# Fitting a Nanobody to a Helical Patch on GpW

A helix surface rich in alanine and leucine offers a binder few polar side chains to grip, so recognition depends largely on matching its shape with nonpolar groups. The site on the target, the GpW protein, posed this problem, with hydrogen-bonding partners mainly around its edges. Every structure and binding effect described here was predicted by computation, not measured.

Target sequence: MDPTVLAWALAQPAGTRAAVLAAAFTGGTTRVTFDGRTVEYRSLDELGRALSVLHTAENAAARRPSVTFASFSREGSR

Starting nanobody (VHH): QVQLVESGGGLVQAGDSLRLSCAASGRTSSLRFMGWFRQAPGKERERVASIWSDGGSTDYADSVKGRFTISRDNAKRTLYLQMNTLKPEDTAVYYCAAIDRSNNVYWGQGTQVTVSS

This is the structural model for those sequences.
Amino acid sequence: MDPTVLAWALAQPAGTRAAVLAAAFTGGTTRVTFDGRTVEYRSLDELGRALSVLHTAENAAARRPSVTFASFSREGSR
Amino acid sequence: QVQLVESGGGLVQAGDSLRLSCAASGRTSSLRFMGWFRQAPGKERERVASIWSDGGSTDYADSVKGRFTISRDNAKRTLYLQMNTLKPEDTAVYYCAAIDRSNNVYWGQGTQVTVSS
Repeated sequence: MDPTVLAWALAQPAGTRAAVLAAAFTGGTTRVTFDGRTVEYRSLDELGRALSVLHTAENAAARRPSVTFASFSREGSR
Repeated sequence: QVQLVESGGGLVQAGDSLRLSCAASGRTSSLRFMGWFRQAPGKERERVASIWSDGGSTDYADSVKGRFTISRDNAKRTLYLQMNTLKPEDTAVYYCAAIDRSNNVYWGQGTQVTVSS
């Protein structure tokens, strides 16, 4: 698994999908419960692929240009 | 943005101790996570220890619990790994990692630790 993906996931807030999957990966477990739903991965490799997909999706969203100028007009920053 | 430089690696005997340092420079005030990772020859890089800036929570790989201690000196912008009771299986290149509030990931160049029998 890409160590950058693992580091990113471990740093996510507790309870997020990334953090839960990362904890399972580092603990060597393939049965993961998130939001009351349990997924059993076929292997740690499959779990690691799920983490990579999640990282790619969240990075793609973060790199998209934001068209909303409202997010730059926060009251606390003027 | 953030540069990380590890130091303190070397060749030691089983049972010895070493302290690794990771000096952070640049825009370090936004760092919210730091950690130590290691990569043994022919193996994937694995998490060794983690520390979060919020509350100073730590976590360790099972293989190092009770032997290694991660700590951070915010004033010096330095991350430490105290490694006690070293074993040959601890032989690896050790990497410092840091993550800022924008989720950018930074890596150091790595420092070699070799533990002989």

Numbering runs sequentially along each chain, not by an antibody scheme. In the starting model, binder F33 in CDR1, I99 in CDR3 and framework F37 together covered target L6, A7, L10 and A11. Binder V105 and W107 lay near the beginning of that helix, while binder R32 and N103 made hydrogen bonds near its end. Each trial was built on and compared with the reference, the best design up to that point.

## Trial 1: F33Y and N103W

With F33Y in CDR1 and N103W in CDR3, the nanobody was predicted to bind far worse. Binder F33 had rested on target L10 and A11, while binder N103 had touched target W8 and hydrogen-bonded to Q12. The variant could not be placed reliably, leaving its contacts unknown. A hydroxyl on a nonpolar patch or a bulky indole replacing an amide could each have been responsible.

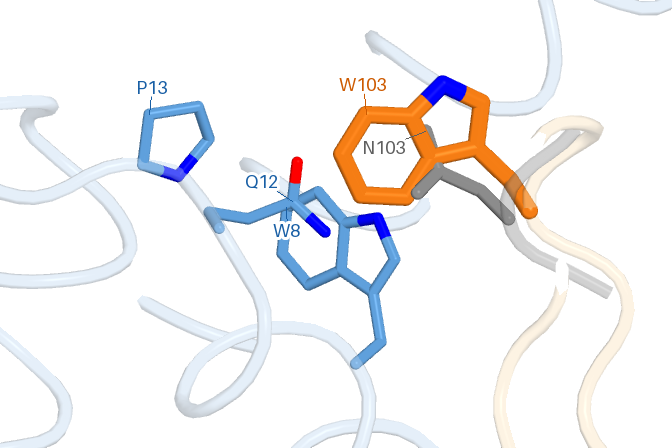
N103W is overlaid on the reference pose near target W8, Q12 and P13, with the old side chain gray, the new one orange and target residues blue. Dashes in these pictures mark polar contacts in a single prediction; the text counts only contacts that most of the models share.

## Trial 2: W52T and V105L

Combining W52T in CDR2 with V105L in CDR3 was expected to reduce affinity sharply. Binder W52 had only grazed target L10 and A11, whereas V105 had fitted against target T4 and W8. No dependable complex emerged. Leucine may have been too long for that space, or the tryptophan may have supported neighboring binder residues.

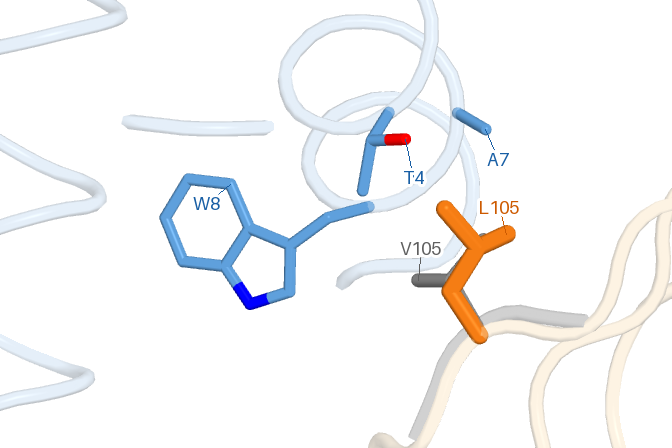
V105L is laid onto the reference pose beside target T4, A7 and W8.

## Trial 3: R32Y and N103Y

Tyrosines in CDR1 and CDR3, R32Y and N103Y, gave a design predicted to bind much worse. Binder R32 had lain against target A11 and hydrogen-bonded to its backbone, close to the bond between N103 and target Q12. Rigid rings might have been unable to reproduce these bonds, although the new model was too uncertain to show it.

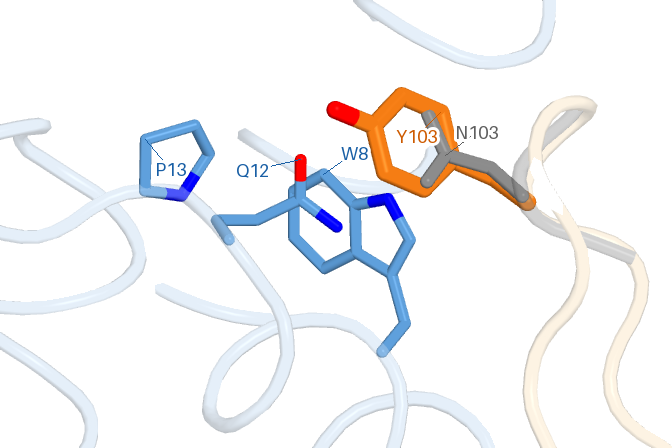
N103Y is superimposed on the reference pose with target W8, Q12 and P13.

## Trial 4: W52M, I99L and N103E

The changes W52M, I99L and N103E were together expected to reduce affinity greatly. Binder I99 had covered target A7 and A11, and leucine moved the side chain's branch point. Glutamate put a charge beside target W8 and Q12 while removing a hydrogen-bond donor, and methionine replaced the ring near target L10. Without a trustworthy pose, these possible costs remained unresolved.

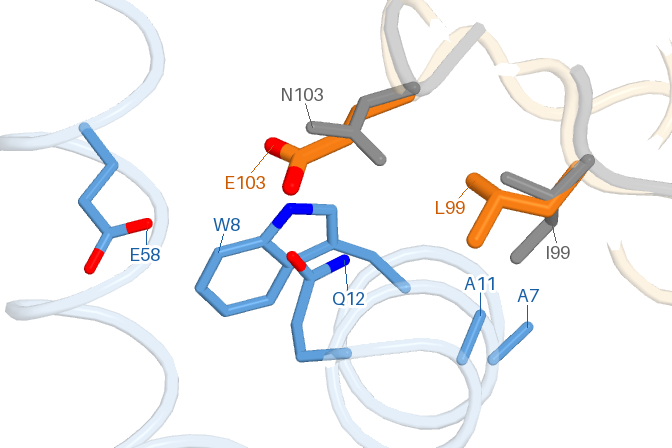
N103E and I99L appear on the reference pose with target A7, W8, A11, Q12 and E58.

## Trial 5: F33V, I99M and N103S

A variant carrying F33V, I99M and N103S was predicted to bind far worse. Its position on GpW was uncertain. Valine offered less surface than phenylalanine to target L10 and A11, methionine brought a more flexible chain to target A7, and serine may have fallen short of target Q12. Any of these could have loosened the fit.

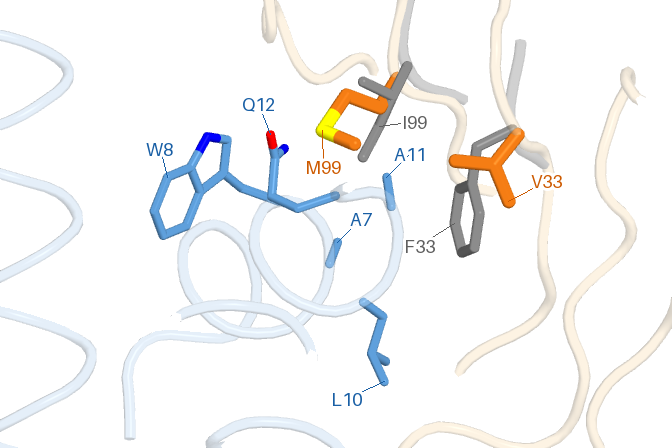
I99M and F33V are overlaid on the reference pose near target A7, W8, L10, A11 and Q12.

## Trial 6: F33L and N103R

Much worse binding was predicted for F33L with N103R. Leucine preserved nonpolar character but lacked the flat face that F33 had presented to target L10 and A11. Arginine could donate hydrogen bonds, yet was perhaps too long for the space by target W8 and Q12. No reliable arrangement was available to check either idea.

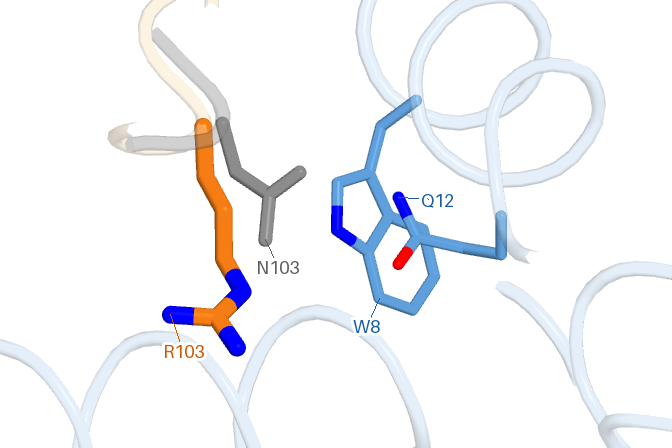
N103R is shown on the reference pose beside target W8 and Q12.

## Trial 7: R32Q, F33M and I99F

Together, R32Q, F33M and I99F were expected to reduce affinity severely. All the original side chains had converged on target A11, and their replacements yielded no convincing complex. Removing the ring at binder position 33 and adding one at 99 may have left a gap by target L10 while crowding A7.

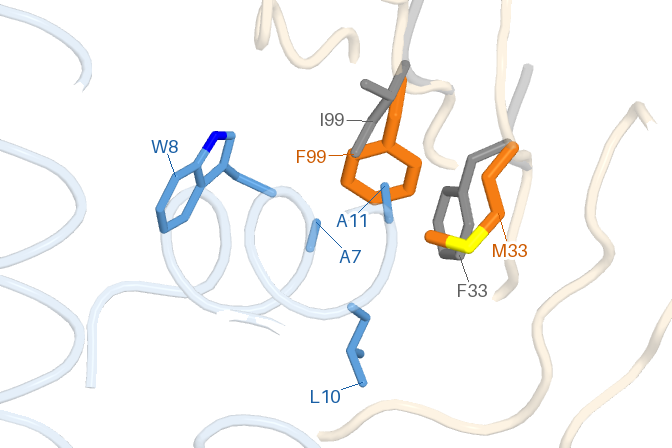
I99F and F33M are laid onto the reference pose with target A7, W8, L10 and A11.

## Trial 8: F33I

On its own, F33I was predicted to make the nanobody bind far worse. Although the new contacts could not be assigned, this isolated change showed that hydrophobicity alone was insufficient opposite target L10 and A11. Isoleucine branches near the backbone and probably could not match the reach and broad face of the ring.

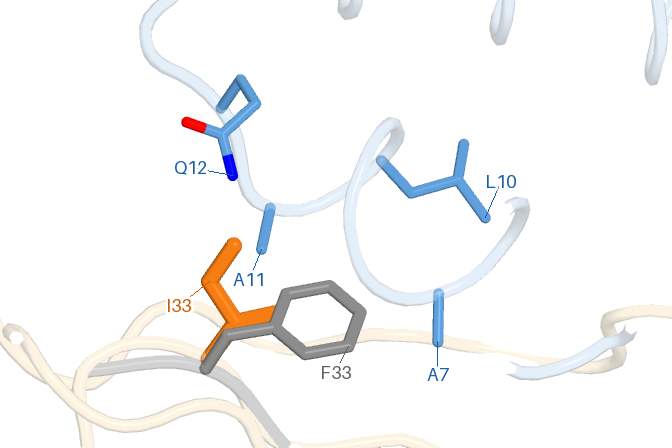
F33I is superimposed on the reference pose near target A7, L10, A11 and Q12.

## Trial 9: I99A

The single CDR3 change I99A was expected to reduce affinity by a large margin. The isoleucine's partners, target A7 and A11, had only methyl side chains, so the binder had to supply most of the bulk between the backbones. Another alanine plausibly left a cavity, though no well-defined pose confirmed this.

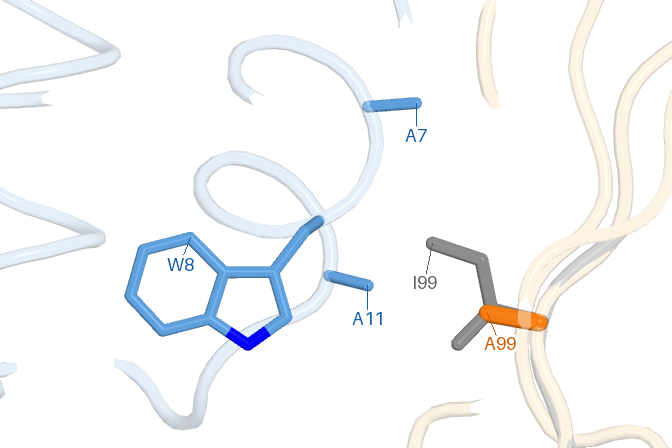
I99A appears on the reference pose facing target A7, W8 and A11.

## Trial 10: I99S

With I99S, the design was predicted to bind much worse. Serine, like alanine, removed most of the hydrocarbon that had met target A7 and A11, and it added a hydroxyl. The bound geometry was again unresolved, but the two substitutions suggested lost nonpolar volume as their shared problem.

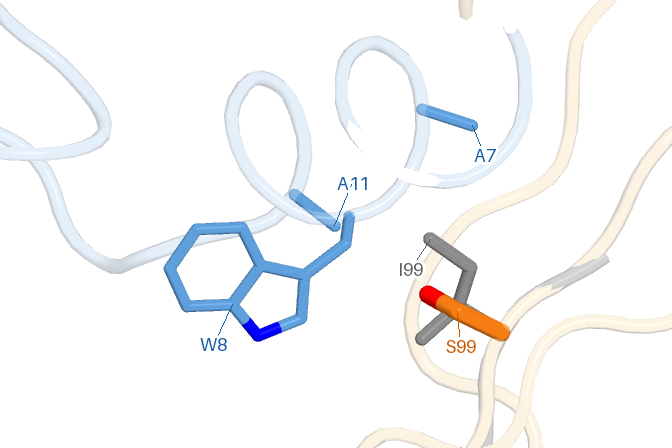
I99S is overlaid on the reference pose by target A7, W8 and A11.

## Trial 11: F33P, I99V and N103S

Introducing F33P, I99V and N103S was expected to reduce affinity steeply. Proline removed the ring from target L10 and A11 and may have distorted CDR1. Valine trimmed the side chain facing target A7 and A11, and serine shortened the partner of target Q12. The variant had no credible placement, and no individual change could be blamed.

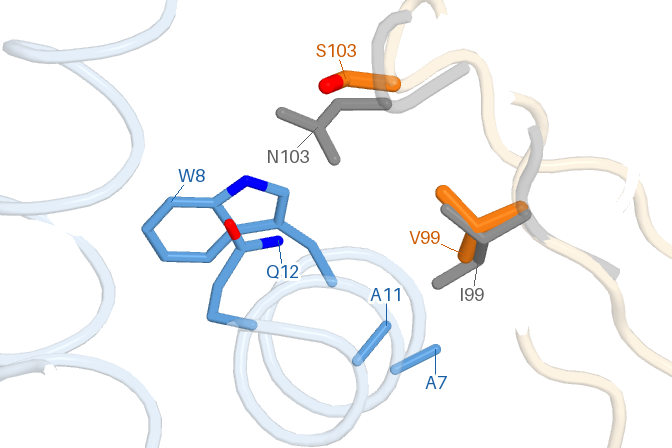
N103S and I99V are shown on the reference pose with target A7, W8, A11 and Q12.

## Trial 12: N103F

N103F alone produced a nanobody predicted to bind far worse. A phenyl ring might seem a natural partner for target W8, but it could not replace the asparagine's hydrogen bond to target Q12. Lost polarity or excess bulk could explain the result, and the uncertain model did not distinguish them. The starting design remained the reference.

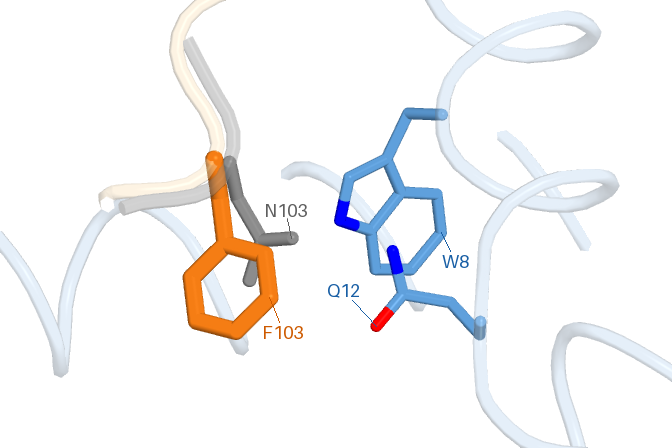
N103F is laid onto the reference pose next to target W8 and Q12.

## Trial 13: S57N

The CDR2 change S57N was expected to enhance affinity. Neither serine nor asparagine made persistent contact with GpW, so the contacts did not explain the gain. An effect on the loop's conformation was possible but unproven. This variant became the reference, carrying N57 forward.

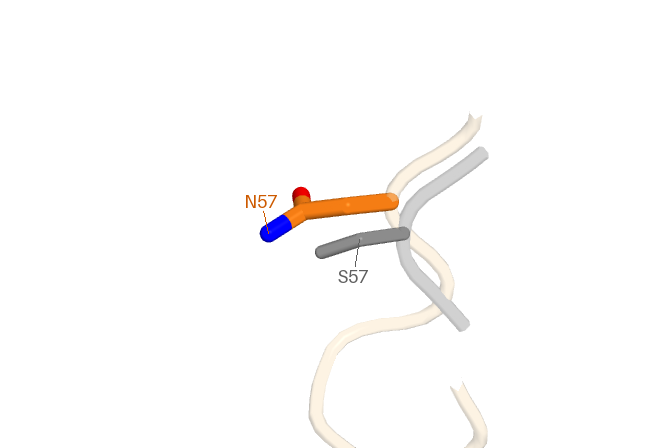
S57N is shown in close-up, with no target residue near enough to be drawn.

## Trial 14: R32H, F33W and I99V

A design combining R32H, F33W and I99V was predicted to bind far better. Binder H32 stayed against target A11 but lacked arginine's backbone hydrogen bond. W33 retained target L10 and A11 and extended to A7, while V99 still covered target A7 and A11. Elsewhere, binder W107 lost contact with target A7.

The larger ring and smaller branched side chain may have shared the helix surface more comfortably, with valine retaining bulk that alanine and serine had lacked. The gain could be credited only to the combination, which passed into the new reference.

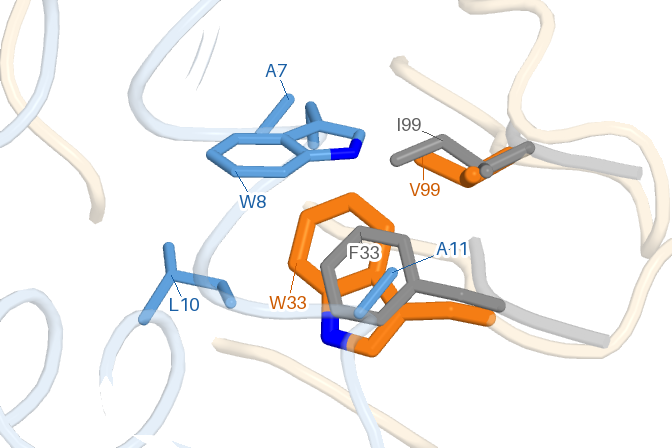
F33W and I99V are shown with target A7, W8, L10 and A11.

## Trial 15: N103T and N104Y

The adjacent CDR3 changes N103T and N104Y were expected to reduce affinity greatly. Binder N103 had still engaged target W8 and Q12, whereas N104 had no lasting target partner. No reliable complex was obtained. Threonine, though polar, may have lacked the amide's reach, or the tyrosine may have disturbed the loop. Neither change was kept.

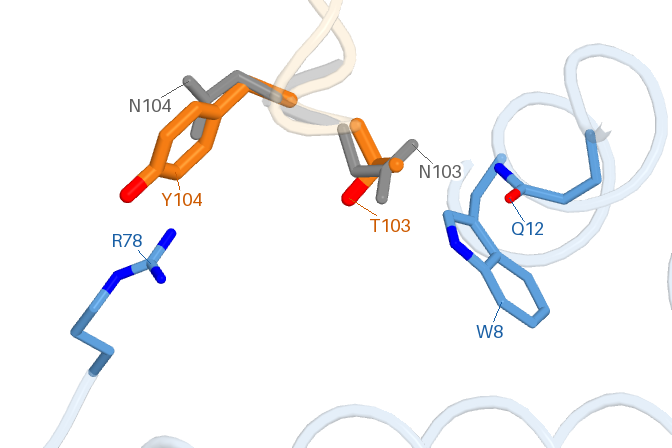
N103T and N104Y are overlaid on the reference pose with target W8, Q12 and R78.

## Trial 16: S50L, W52M and N103Y

Far worse binding was predicted when S50L and W52M in CDR2 accompanied N103Y. Binder S50 had made no consistent target contact, and W52 had only brushed target L10 and A11. The variant's pose was undetermined. Losing the amide beside target W8 and Q12 was a plausible cause, as was altered packing within CDR2. The reference stayed unchanged.

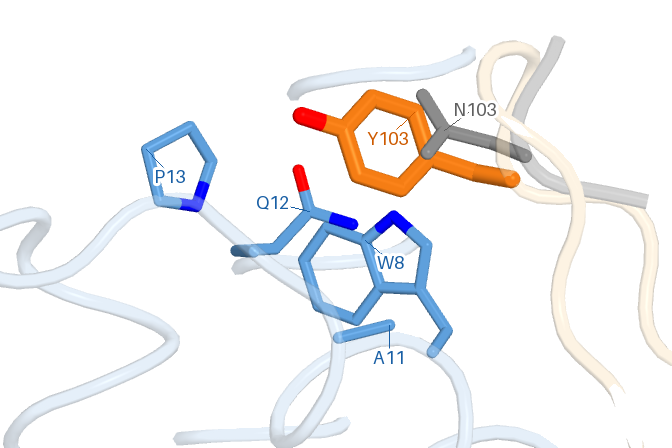
N103Y appears on the reference pose near target W8, A11, Q12 and P13.

## Trial 17: W33F and G56R

Pairing W33F in CDR1 with G56R in CDR2 was expected to enhance affinity. The restored F33 gave up target A7 but kept L10 and A11. Where glycine had made no stable contact, R56 hydrogen-bonded to the backbone of target L10 and Q12 and lay against A14. Binder W52 also gained a hydrogen bond to the target L10 backbone, while binder R47 lost its contact with that leucine.

Carbonyls at the end of a helix often lack partners within it, which may explain why a long donor such as arginine suited this spot. Neither change was tested alone, however, and both were retained.

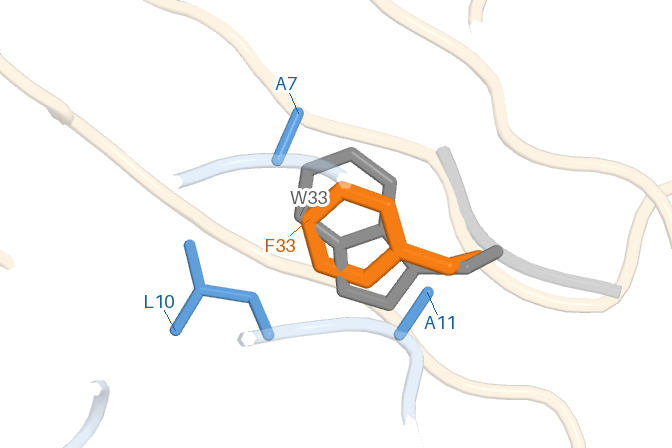
W33F is shown beside target A7, L10 and A11.

## The resulting design

The design from trial 17 was the best overall and was predicted to bind far better than the start. It carried R32H, G56R, S57N and I99V, and its interface was modelled with confidence.

Final sequence: QVQLVESGGGLVQAGDSLRLSCAASGRTSSLHFMGWFRQAPGKERERVASIWSDGRNTDYADSVKGRFTISRDNAKRTLYLQMNTLKPEDTAVYYCAAVDRSNNVYWGQGTQVTVSS

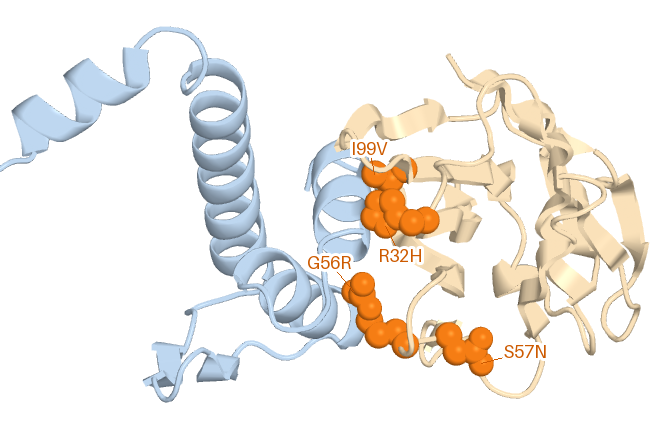
The whole final complex is shown with the target pale blue, the binder pale orange and the side chains that differ from the start as orange spheres.

## What GpW wants from a binder

At the center, the predictions favored an aromatic ring, phenylalanine or tryptophan, at binder position 33 over target L10 and A11. Beside it they favored a nonpolar, beta-branched residue at 99, valine or isoleucine, over target A7 and A11. The final model surrounded these with binder H32 on target A11, F37 on target L6 and A7, V105 on target T4 and W8, R45 on target P3, and W107 on target P3 and T4.

At the rim, the favored design supplied hydrogen bonds. Binder N103 met target Q12, W52 and R56 reached the target backbone near the helix end, and framework E44, R47 and W107 bonded to target M1, T26 and T4, respectively.

The predictions argued against isoleucine at binder position 33, alanine or serine at 99, and phenylalanine at 103. Every other design that lost the ring at 33 or the asparagine at 103 was also predicted to bind far worse, though always with accompanying changes, so keeping both was the best-supported choice.